An exposed leucine sits on a helix of this bacterial ferredoxin, with an arginine and a lysine close by and two acidic side chains on a neighbouring helix. That patch is the target site for an antibody Fv.

Target: MSYFQHHVFFCLNQRDKGESCCANLGAEAAFDHMKSRVKALKLNKNHEVRINRAGCLDRCELGPVMVVYPETIWYQFVDNDDIDEIIESHLVNGKPVERLMV

Starting design: VH: QVQLQQSGPRLVRPSQTLSLTCAISGDSSSSSVDVLSWIRQSPSRGLEWLGRTYSKNPEYDDYAVSVKSRITVNPDTSRNQFTLQLNSVTPEDTALYYCARPDLEIDDSVHTFDYWGQGTLVTVSS VL: QSALTQPASVSGSPGQSITISCTGTSSNGRYLNLVSWYQQHPDKAPKVLLYEVSKRLSGVSSRFSGSKSGNTASLTISGLQAEDQADYHCSSLASVTEVVFGGGTKLTVL

Folding the sequences together gives this model.
């Protein structure tokens, strides 16, 4: 069993030249949004949900991505509504969001 | 002492826009709280949360599904105020309207309302 | 969406204990760990008593306590006093973004 029920990693890789495959696509804003929502829902307690930054996850050609463990489910997202849907459906209700999977 | 003072008309005609203002006083603009909600109360529907706005981060605003197409909440940080606009009102929008906000120093919850305005009874009729 | 369900009224005599329930649906009951309770006297705005099920605001009497079991949160008032006569509302979330209230419970102190 993983230490958290859901552990989410955002690709926030940024190179020294200010270039980033995921950061240039709004991944930092999405990370901040998800972390704020998870905290407001108190999901960040009792080892339920953890949200972390990660470097390049080697899938940046798909746009901004995150991966959720232990399920090993990768999501592509566009806006905060997508983030809220992932939280509601997957992190709260245990049902992955199939339309956002990659 | 933080106080929320409401103002606005008490009678609105159907199809018009309901507009209410909530002014914050007693805690200088240096307050860390920058979120405010509007909640209404009627005998038939009880308390209904309408939405919230974050004055420094309006992209994070949230609105109740039932009113999302008709509602706008606008902060005015220069006047320490928030304005509710509800478009295309009907008699079903008749209610006692409150502004309310959390105090994250007290209970670390954006969903818990520690301060409430005095309420404004708005009647929507011909 | 669906409101939280509360009994319309409850009553008790001074000194007794009473409990007010707040029951969620399958969709909003999952957020009951975030339930708050408000007291509202006539012609007054609601005043928060408890948040996150059982956490009491500073200055709120220890006679007010909260609990949750399954899909139902409860407010218990022990040692009823005449001043406890009021409306009581629970609130939680209907979704990640939307706050929802119960229908309210009128407490009568006999």
């Amino acid at each position: 069993m993983s230490y958290f029920q859901h552990h989410v990693f955002f690709c926030l890789n940024q190179r020294d030249k200010g270039e980033s495959c995921c950061a240039n696509l709004g991944a930092e804003a999405a990370f901040d949004h998800m972390k704020s929502r998870v905290k407001a829902l108190k999901l960040n307690k009792n080892h339920e949900v953890r949200i972390n930054r990660a470097g390049c996850l080697d899938r940046c050609e798909l746009g901004p991505v995150m991966v959720v463990y232990p399920e090993t489910i990768w999501y592509q997202f566009v806006d905060n509504d997508d983030i809220d849907e992932i939280i509601e459906s997957h992190l709260v209700n245990g049902k992955p969001v199939e339309r956002l999977m990659v | 002492q933080v106080q929320l003072q409401q103002s606005g008309p008490r009678l609105v005609r159907p199809s018009q826009t309901l507009s209410l203002t909530c002014a914050i006083s007693g805690d200088s603009s240096s307050s860390s709280v920058d979120v405010l909600s509007w909640i209404r109360q009627s005998p038939s529907r009880g308390l209904e949360w309408l939405g919230r706005t974050y004055s420094k981060n309006p992209e994070y605003d949230d609105y109740a599904v039932s009113v999302k197409s008709r509602i706008t909440v606008n902060p005015d940080t220069s006047r320490n105020q928030f304005t509710l606009q509800l478009n295309s009102v009907t008699p079903e929008d008749t209610a006692l309207y409150y502004c309310a906000r959390p105090d994250l120093e007290i209970d670390d919850s954006v969903h818990t309302f520690d301060y409430w305005g005095q309420g404004t009874l708005v009647t929507v009729s011909s | 969406q669906s409101a939280l369900t509360q009994p319309a009224s409850v009553s008790g005599s001074p000194g007794q204990s009473i409990t007010i329930s707040c029951t969620g649906t399958s969709s909003n009951g999952r957020y009951l760990n975030l339930v708050s309770w408000y007291q509202q006297h006539p012609d007054k705005a609601p005043k928060v008593l408890l948040y996150e099920v059982s956490k009491r605001l500073s200055g709120v009497s220890s006679r007010f306590s909260g609990s949750k079991s399954g899909n139902t949160a409860s407010l218990t008032i022990s040692g009823l006093q005449a001043e406890d006569q009021a409306d009581y509302h629970c609130s939680s979330l209907a979704s990640v973004t939307e706050v929802v209230f119960g229908g309210g419970t009128k407490l009568t102190v006999l």

Nothing here is measured: all structures and effects on binding are computed predictions. Binder residues are marked heavy or light and numbered sequentially along each chain. Each trial starts from the best design so far, called the reference.

## Trial 1

Heavy Tyr60→Phe removes the hydroxyl from a ring resting on target His33. The predicted outcome is a large loss of binding. No reliable placement emerges, and the original contacts do not explain why the hydroxyl matters.

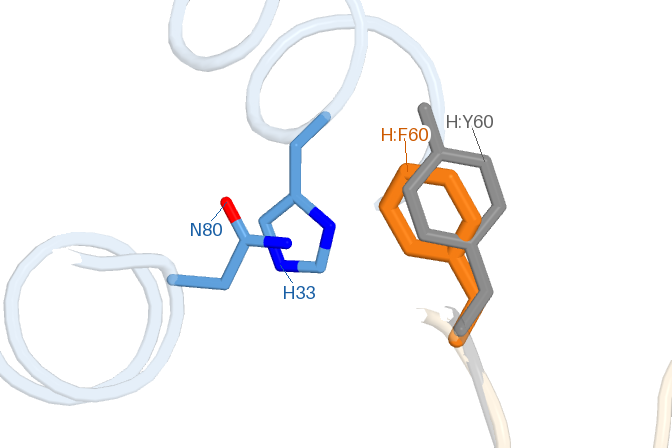
Heavy Tyr60→Phe overlaid on the reference pose, old side chain gray, new orange, and target His33 and Asn80 blue. The close-ups each come from a single predicted structure, whose polar contacts are dashed; a bond that most other predictions lack is treated as absent in the text.

## Trial 2

Light Ser54→Asn changes a CDR-L2 residue with no lasting target contact. It renders the binder about equally potent in prediction, and the reference stays. Asparagine also lies clear of the target, which probably explains the indifference.

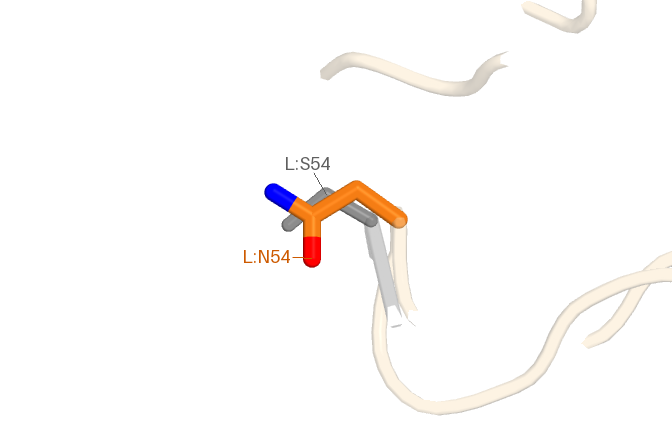
Light Ser54→Asn, with no target residue near enough to draw.

## Trial 3

Heavy Arg52→Phe removes a positive charge near target Arg37, while light Arg30→Lys replaces a residue that touches target Val92 and hydrogen-bonds to Asn93. Following both, the modelled complex is far less stable. Its geometry is uncertain, and neither substitution can be singled out.

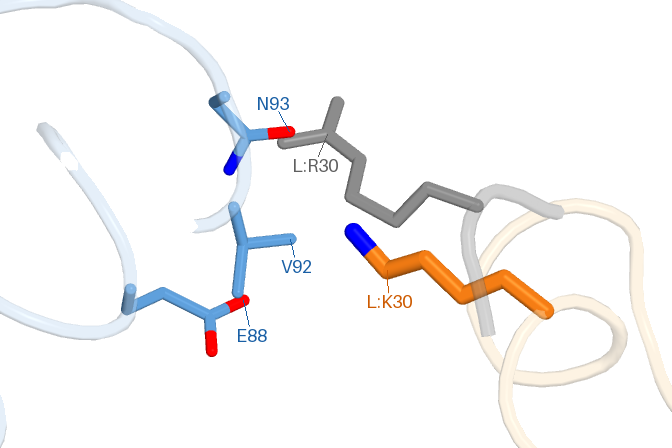
Light Arg30→Lys with target Glu88, Val92 and Asn93.

## Trial 4

Light Ser95→Lys adds a charge where serine grazes target Glu88. The model says this weakens the interface. Lysine forms no salt bridge. Light Thr97 gains contact with target Asp84, but light Arg30 and Val96 lose packing against target Asn93 and Ile87, respectively, suggesting a poorer fit.

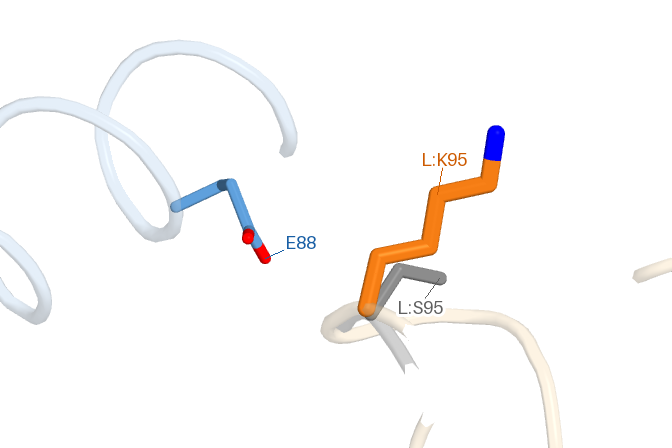
Light Ser95→Lys beside target Glu88.

## Trial 5

Light Tyr31→Asn and Leu34→Ile alter residues covering target Leu41, the tyrosine also hydrogen-bonding to target Glu88. Heavy Val110→Ala and light Leu93→Asn alter marginal contacts. The result is a much looser predicted binder than the reference, with no dependable placement. Stripping nonpolar cover from the target leucine may contribute.

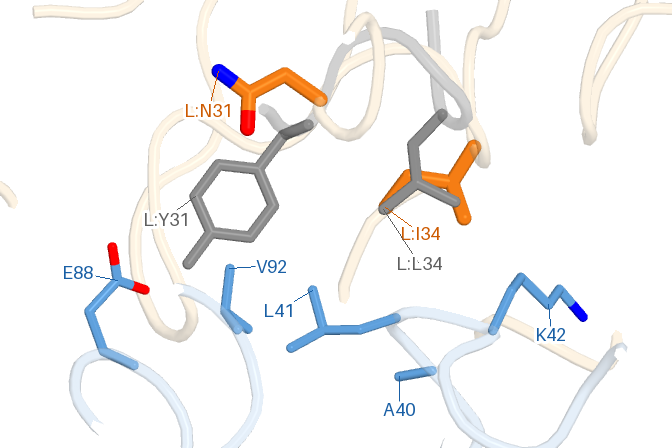
Light Leu34→Ile and Tyr31→Asn with target Leu41, Lys42, Glu88 and Val92.

## Trial 6

Consider light Ser95→Lys again, now with light Val96→Ile. The valine nestles among target Leu41, Asp84, Ile87 and Glu88. The pair helps predicted binding and enters the reference.

Isoleucine keeps those contacts and the backbone hydrogen bond to target Glu88, though light Arg30 and Tyr31 lose some packing. Since the lysine alone hurts, the gain points to isoleucine, whose extra carbon probably fills the space better.

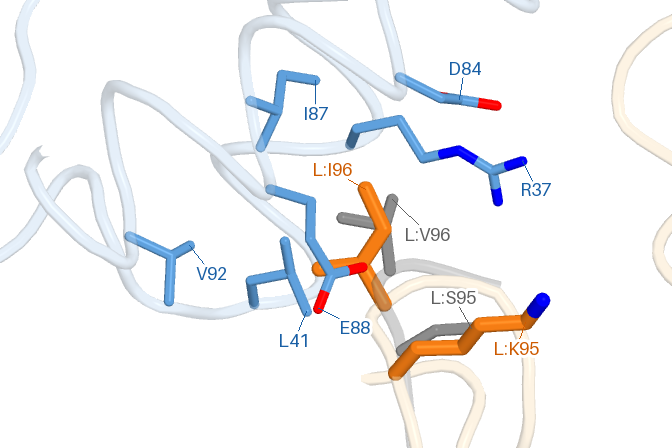
Light Val96→Ile and Ser95→Lys with target Leu41, Asp84, Ile87 and Glu88.

## Trial 7

Heavy Tyr60→Asn removes the ring on target His33, and light Glu52→Trp replaces a salt-bridge partner of target Lys42. The computed outcome is a loss of binding. Asparagine hydrogen-bonds to target Asn80, while target Lys42 lies against tryptophan and pairs with heavy Asp107. These contacts apparently fail to repay those lost.

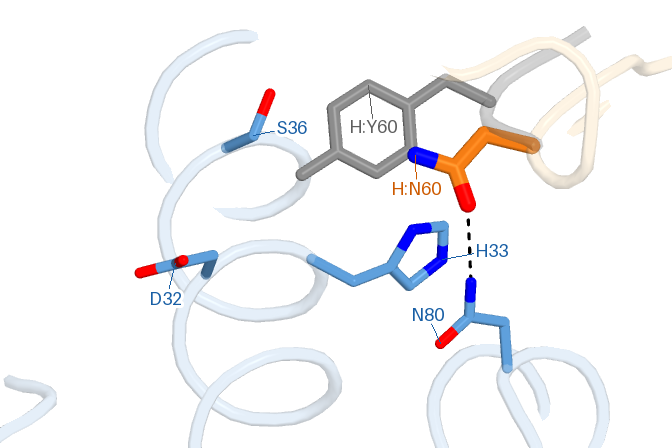
Heavy Tyr60→Asn with target His33 and Asn80.

## Trial 8

Heavy Tyr60→Ile and Val110→Ile change residues touching target His33 and skimming Ala40, while light Leu34→Val and Ile96→Leu reshape contacts with target Leu41. Together they render the binder far less potent in prediction. No clear binding mode remains, hinting that shape matters as well as hydrophobicity.

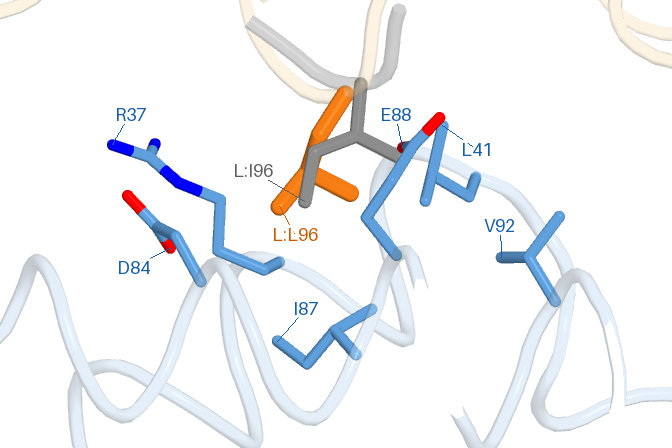
Light Ile96→Leu with target Leu41, Asp84, Ile87 and Glu88.

## Trial 9

Light Glu52→Lys reverses the charge paired with target Lys42, and light Lys95→Asn changes a glancing contact with target Glu88. Afterwards, the predicted complex is much less stable, with no settled arrangement. Repulsion from target Lys42 is a plausible cause, though it is not tested alone.

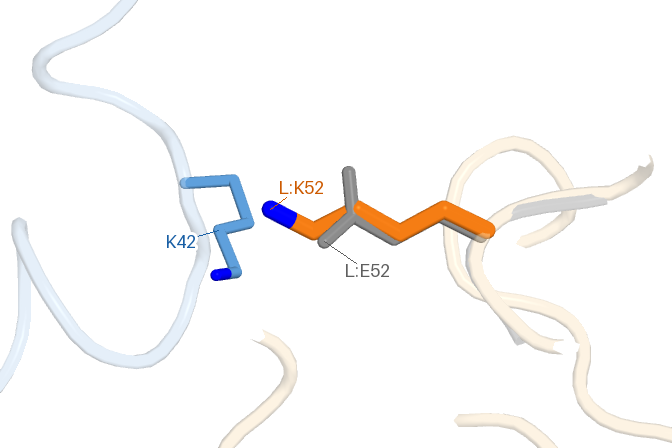
Light Glu52→Lys overlaid on the reference pose beside target Lys42.

## Trial 10

Light Ile96→Val trims the side chain against target Leu41 and Ile87. Light Thr97→Lys and heavy Val110→Leu alter faint contacts, and heavy Asn57→Ser lies off the interface. The model says the set greatly weakens binding and cannot place the antibody reliably. Undoing the isoleucine gain is probably part of the reason.

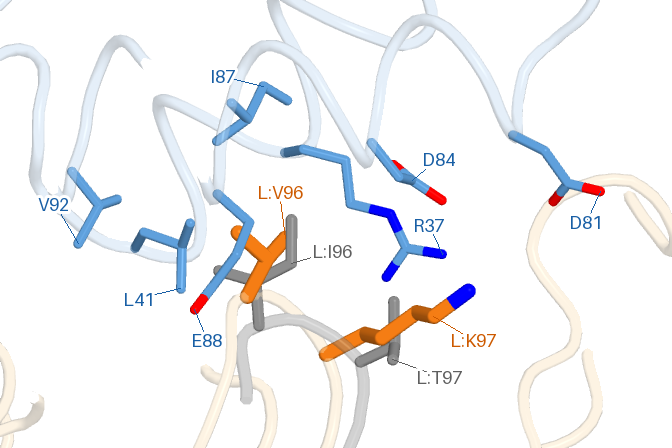
Light Ile96→Val and Thr97→Lys with target Arg37, Leu41, Asp84 and Glu88.

## Trial 11

Under evaluation is heavy Tyr60→Pro, again at the contact with target His33. The result is a tighter predicted binder, which becomes the reference. Proline keeps that contact, heavy Glu59 now hydrogen-bonds to the histidine, and light Arg30 regains packing against target Asn93. Proline restricts the backbone and may hold CDR-H2 in a useful shape.

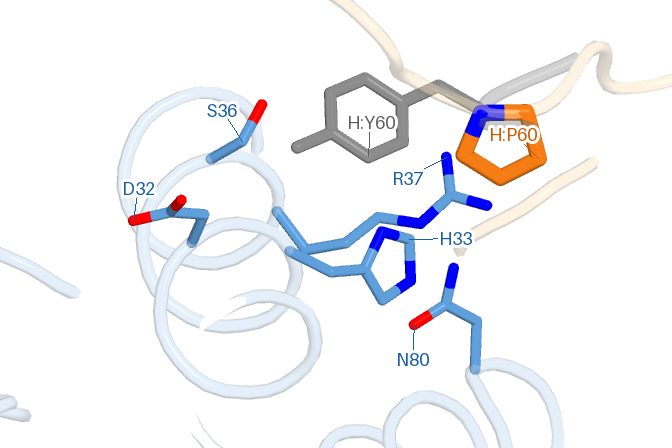
Heavy Tyr60→Pro with target His33, Ser36 and Arg37.

## Trial 12

Now take heavy Glu59→Arg, which replaces that new partner of target His33. It makes little difference to predicted binding and is not kept. Arginine loses the histidine contact and sits near the like charge of target Arg37, so the hydrogen bond seems dispensable.

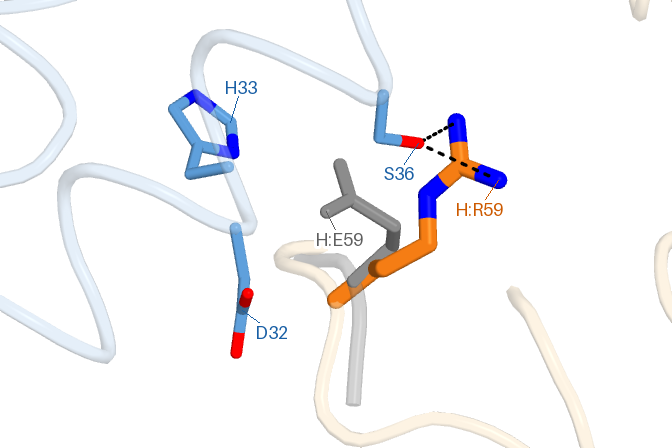
Heavy Glu59→Arg with target Asp32, His33 and Ser36.

## Trial 13

Heavy Glu59→Arg and Pro60→Phe replace the residues on target His33, alongside heavy Tyr54→Gly, which alters a faint contact with target Arg37, and heavy Pro58→Thr, off the interface. The predicted outcome is a gain in binding, and all four enter the reference.

Phenylalanine spreads across target His33, Ser36, Arg37 and Ala40, the other three make little or no contact, and light Thr97 settles against target Asp84. Because phenylalanine fares badly here in trial 1, its fit probably depends on the remodelled loop, and no single substitution earns the credit.

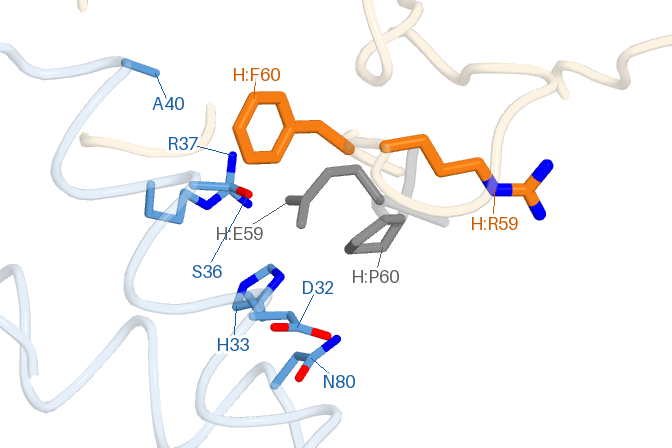
Heavy Pro60→Phe and Glu59→Arg with target His33, Ser36, Arg37 and Ala40.

## Trial 14

Light Ile96→Lys puts a charge where isoleucine meets target Leu41, Asp84, Ile87 and Glu88. It renders the binder far less potent in the model, with no trustworthy pose. Despite the nearby acids, this spot appears to need nonpolar packing, since burying a charge is costly.

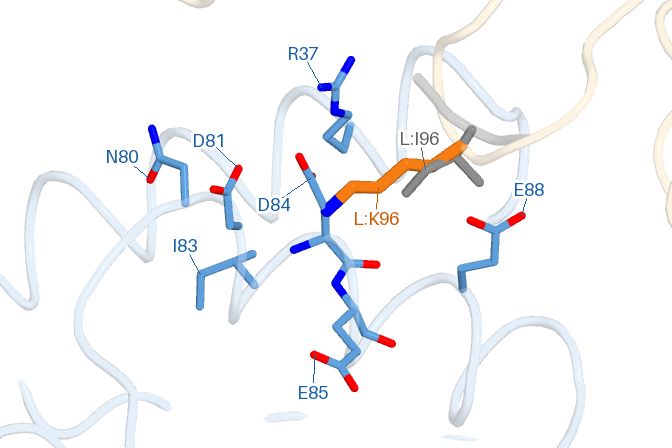
Light Ile96→Lys overlaid on the reference pose near target Arg37, Asp84 and Glu88.

## Trial 15

Heavy Arg52→Gly removes the charge near target Arg37, and light Glu52→Tyr replaces the acid paired with target Lys42. Following these substitutions, the computed complex is far less stable. Glycine makes no lasting contact, and tyrosine touches the lysine without a salt bridge. Either lost charge could be responsible.

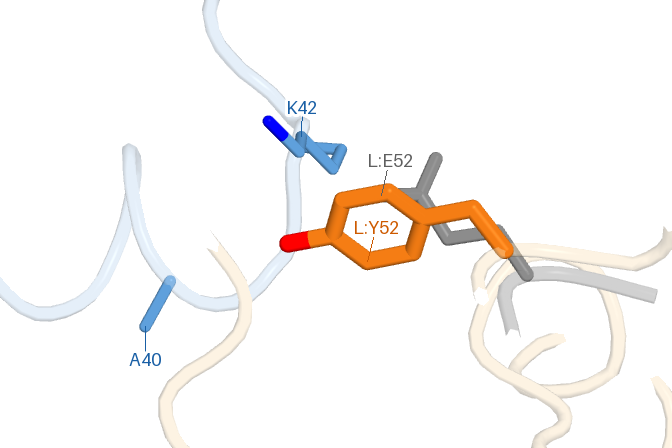
Light Glu52→Tyr with target Ala40 and Lys42.

## Trial 16

Heavy Phe60→Trp enlarges the ring spanning target His33 to Ala40, and light Asn33→Ile changes a residue brushing target Leu41. The model says the pair weakens the interface severely. The antibody shifts: tryptophan retains only target Ala40, light Ile33 sits clear, and light Ile96 loses its backbone hydrogen bond. The larger ring may not fit.

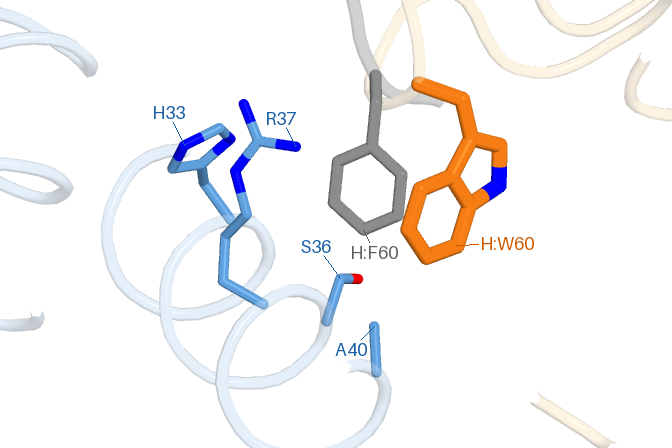
Heavy Phe60→Trp with target His33, Ser36, Arg37 and Ala40.

## Trial 17

Heavy His111→Asp and light Thr97→Arg put charges at contacts with target Ala40 and Asp84, respectively, while heavy Val33→Leu and Gly54→Tyr change residues without steady contacts. The resulting binder is predicted to be far looser than the reference. With no credible pose, the cause remains unresolved.

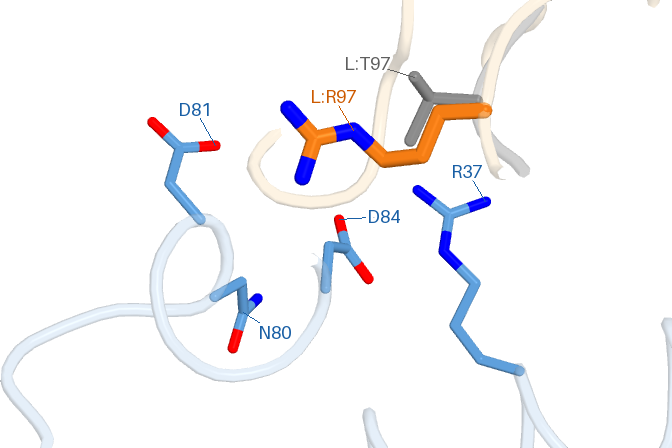
Light Thr97→Arg overlaid on the reference pose near target Arg37 and Asp84.

## What the target wants

The best design comes from trial 13 and is predicted to bind far better than the start. It carries heavy Tyr54→Gly, Pro58→Thr, Glu59→Arg and Tyr60→Phe, plus light Ser95→Lys and Val96→Ile.

Final design: VH: QVQLQQSGPRLVRPSQTLSLTCAISGDSSSSSVDVLSWIRQSPSRGLEWLGRTGSKNTRFDDYAVSVKSRITVNPDTSRNQFTLQLNSVTPEDTALYYCARPDLEIDDSVHTFDYWGQGTLVTVSS VL: QSALTQPASVSGSPGQSITISCTGTSSNGRYLNLVSWYQQHPDKAPKVLLYEVSKRLSGVSSRFSGSKSGNTASLTISGLQAEDQADYHCSSLAKITEVVFGGGTKLTVL

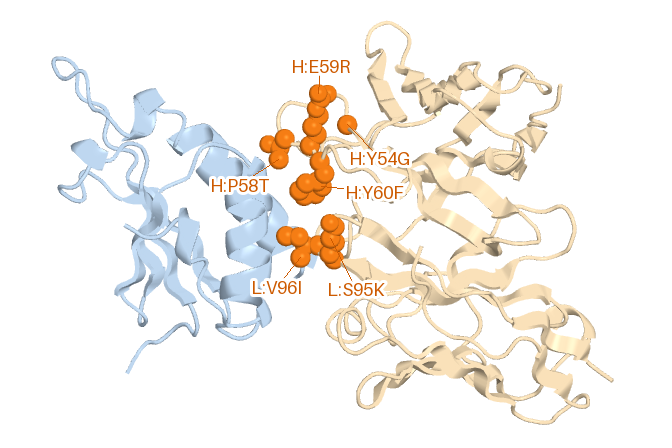
The final complex, target pale blue and binder pale orange, with side chains that differ from the start as orange spheres.

The predictions favor a branched, nonpolar isoleucine at light 96, against target Leu41 and Ile87. At heavy 60, facing target His33, the choice depends on context: proline in the original loop, phenylalanine in the remodelled one.

Around these, the favored designs keep acids at light 52 and heavy 62 for target Lys42 and Arg37. They also keep hydrogen bonds from light Tyr31 and Arg30 to target Glu88 and Asn93, and packing from light Leu34 and heavy His111 on target Leu41 and Ala40. None of these is tested alone.

The predictions argue against lysine at light 96 and, less certainly because other substitutions accompany them, against tryptophan at heavy 60 or giving up light Glu52 or heavy Arg52.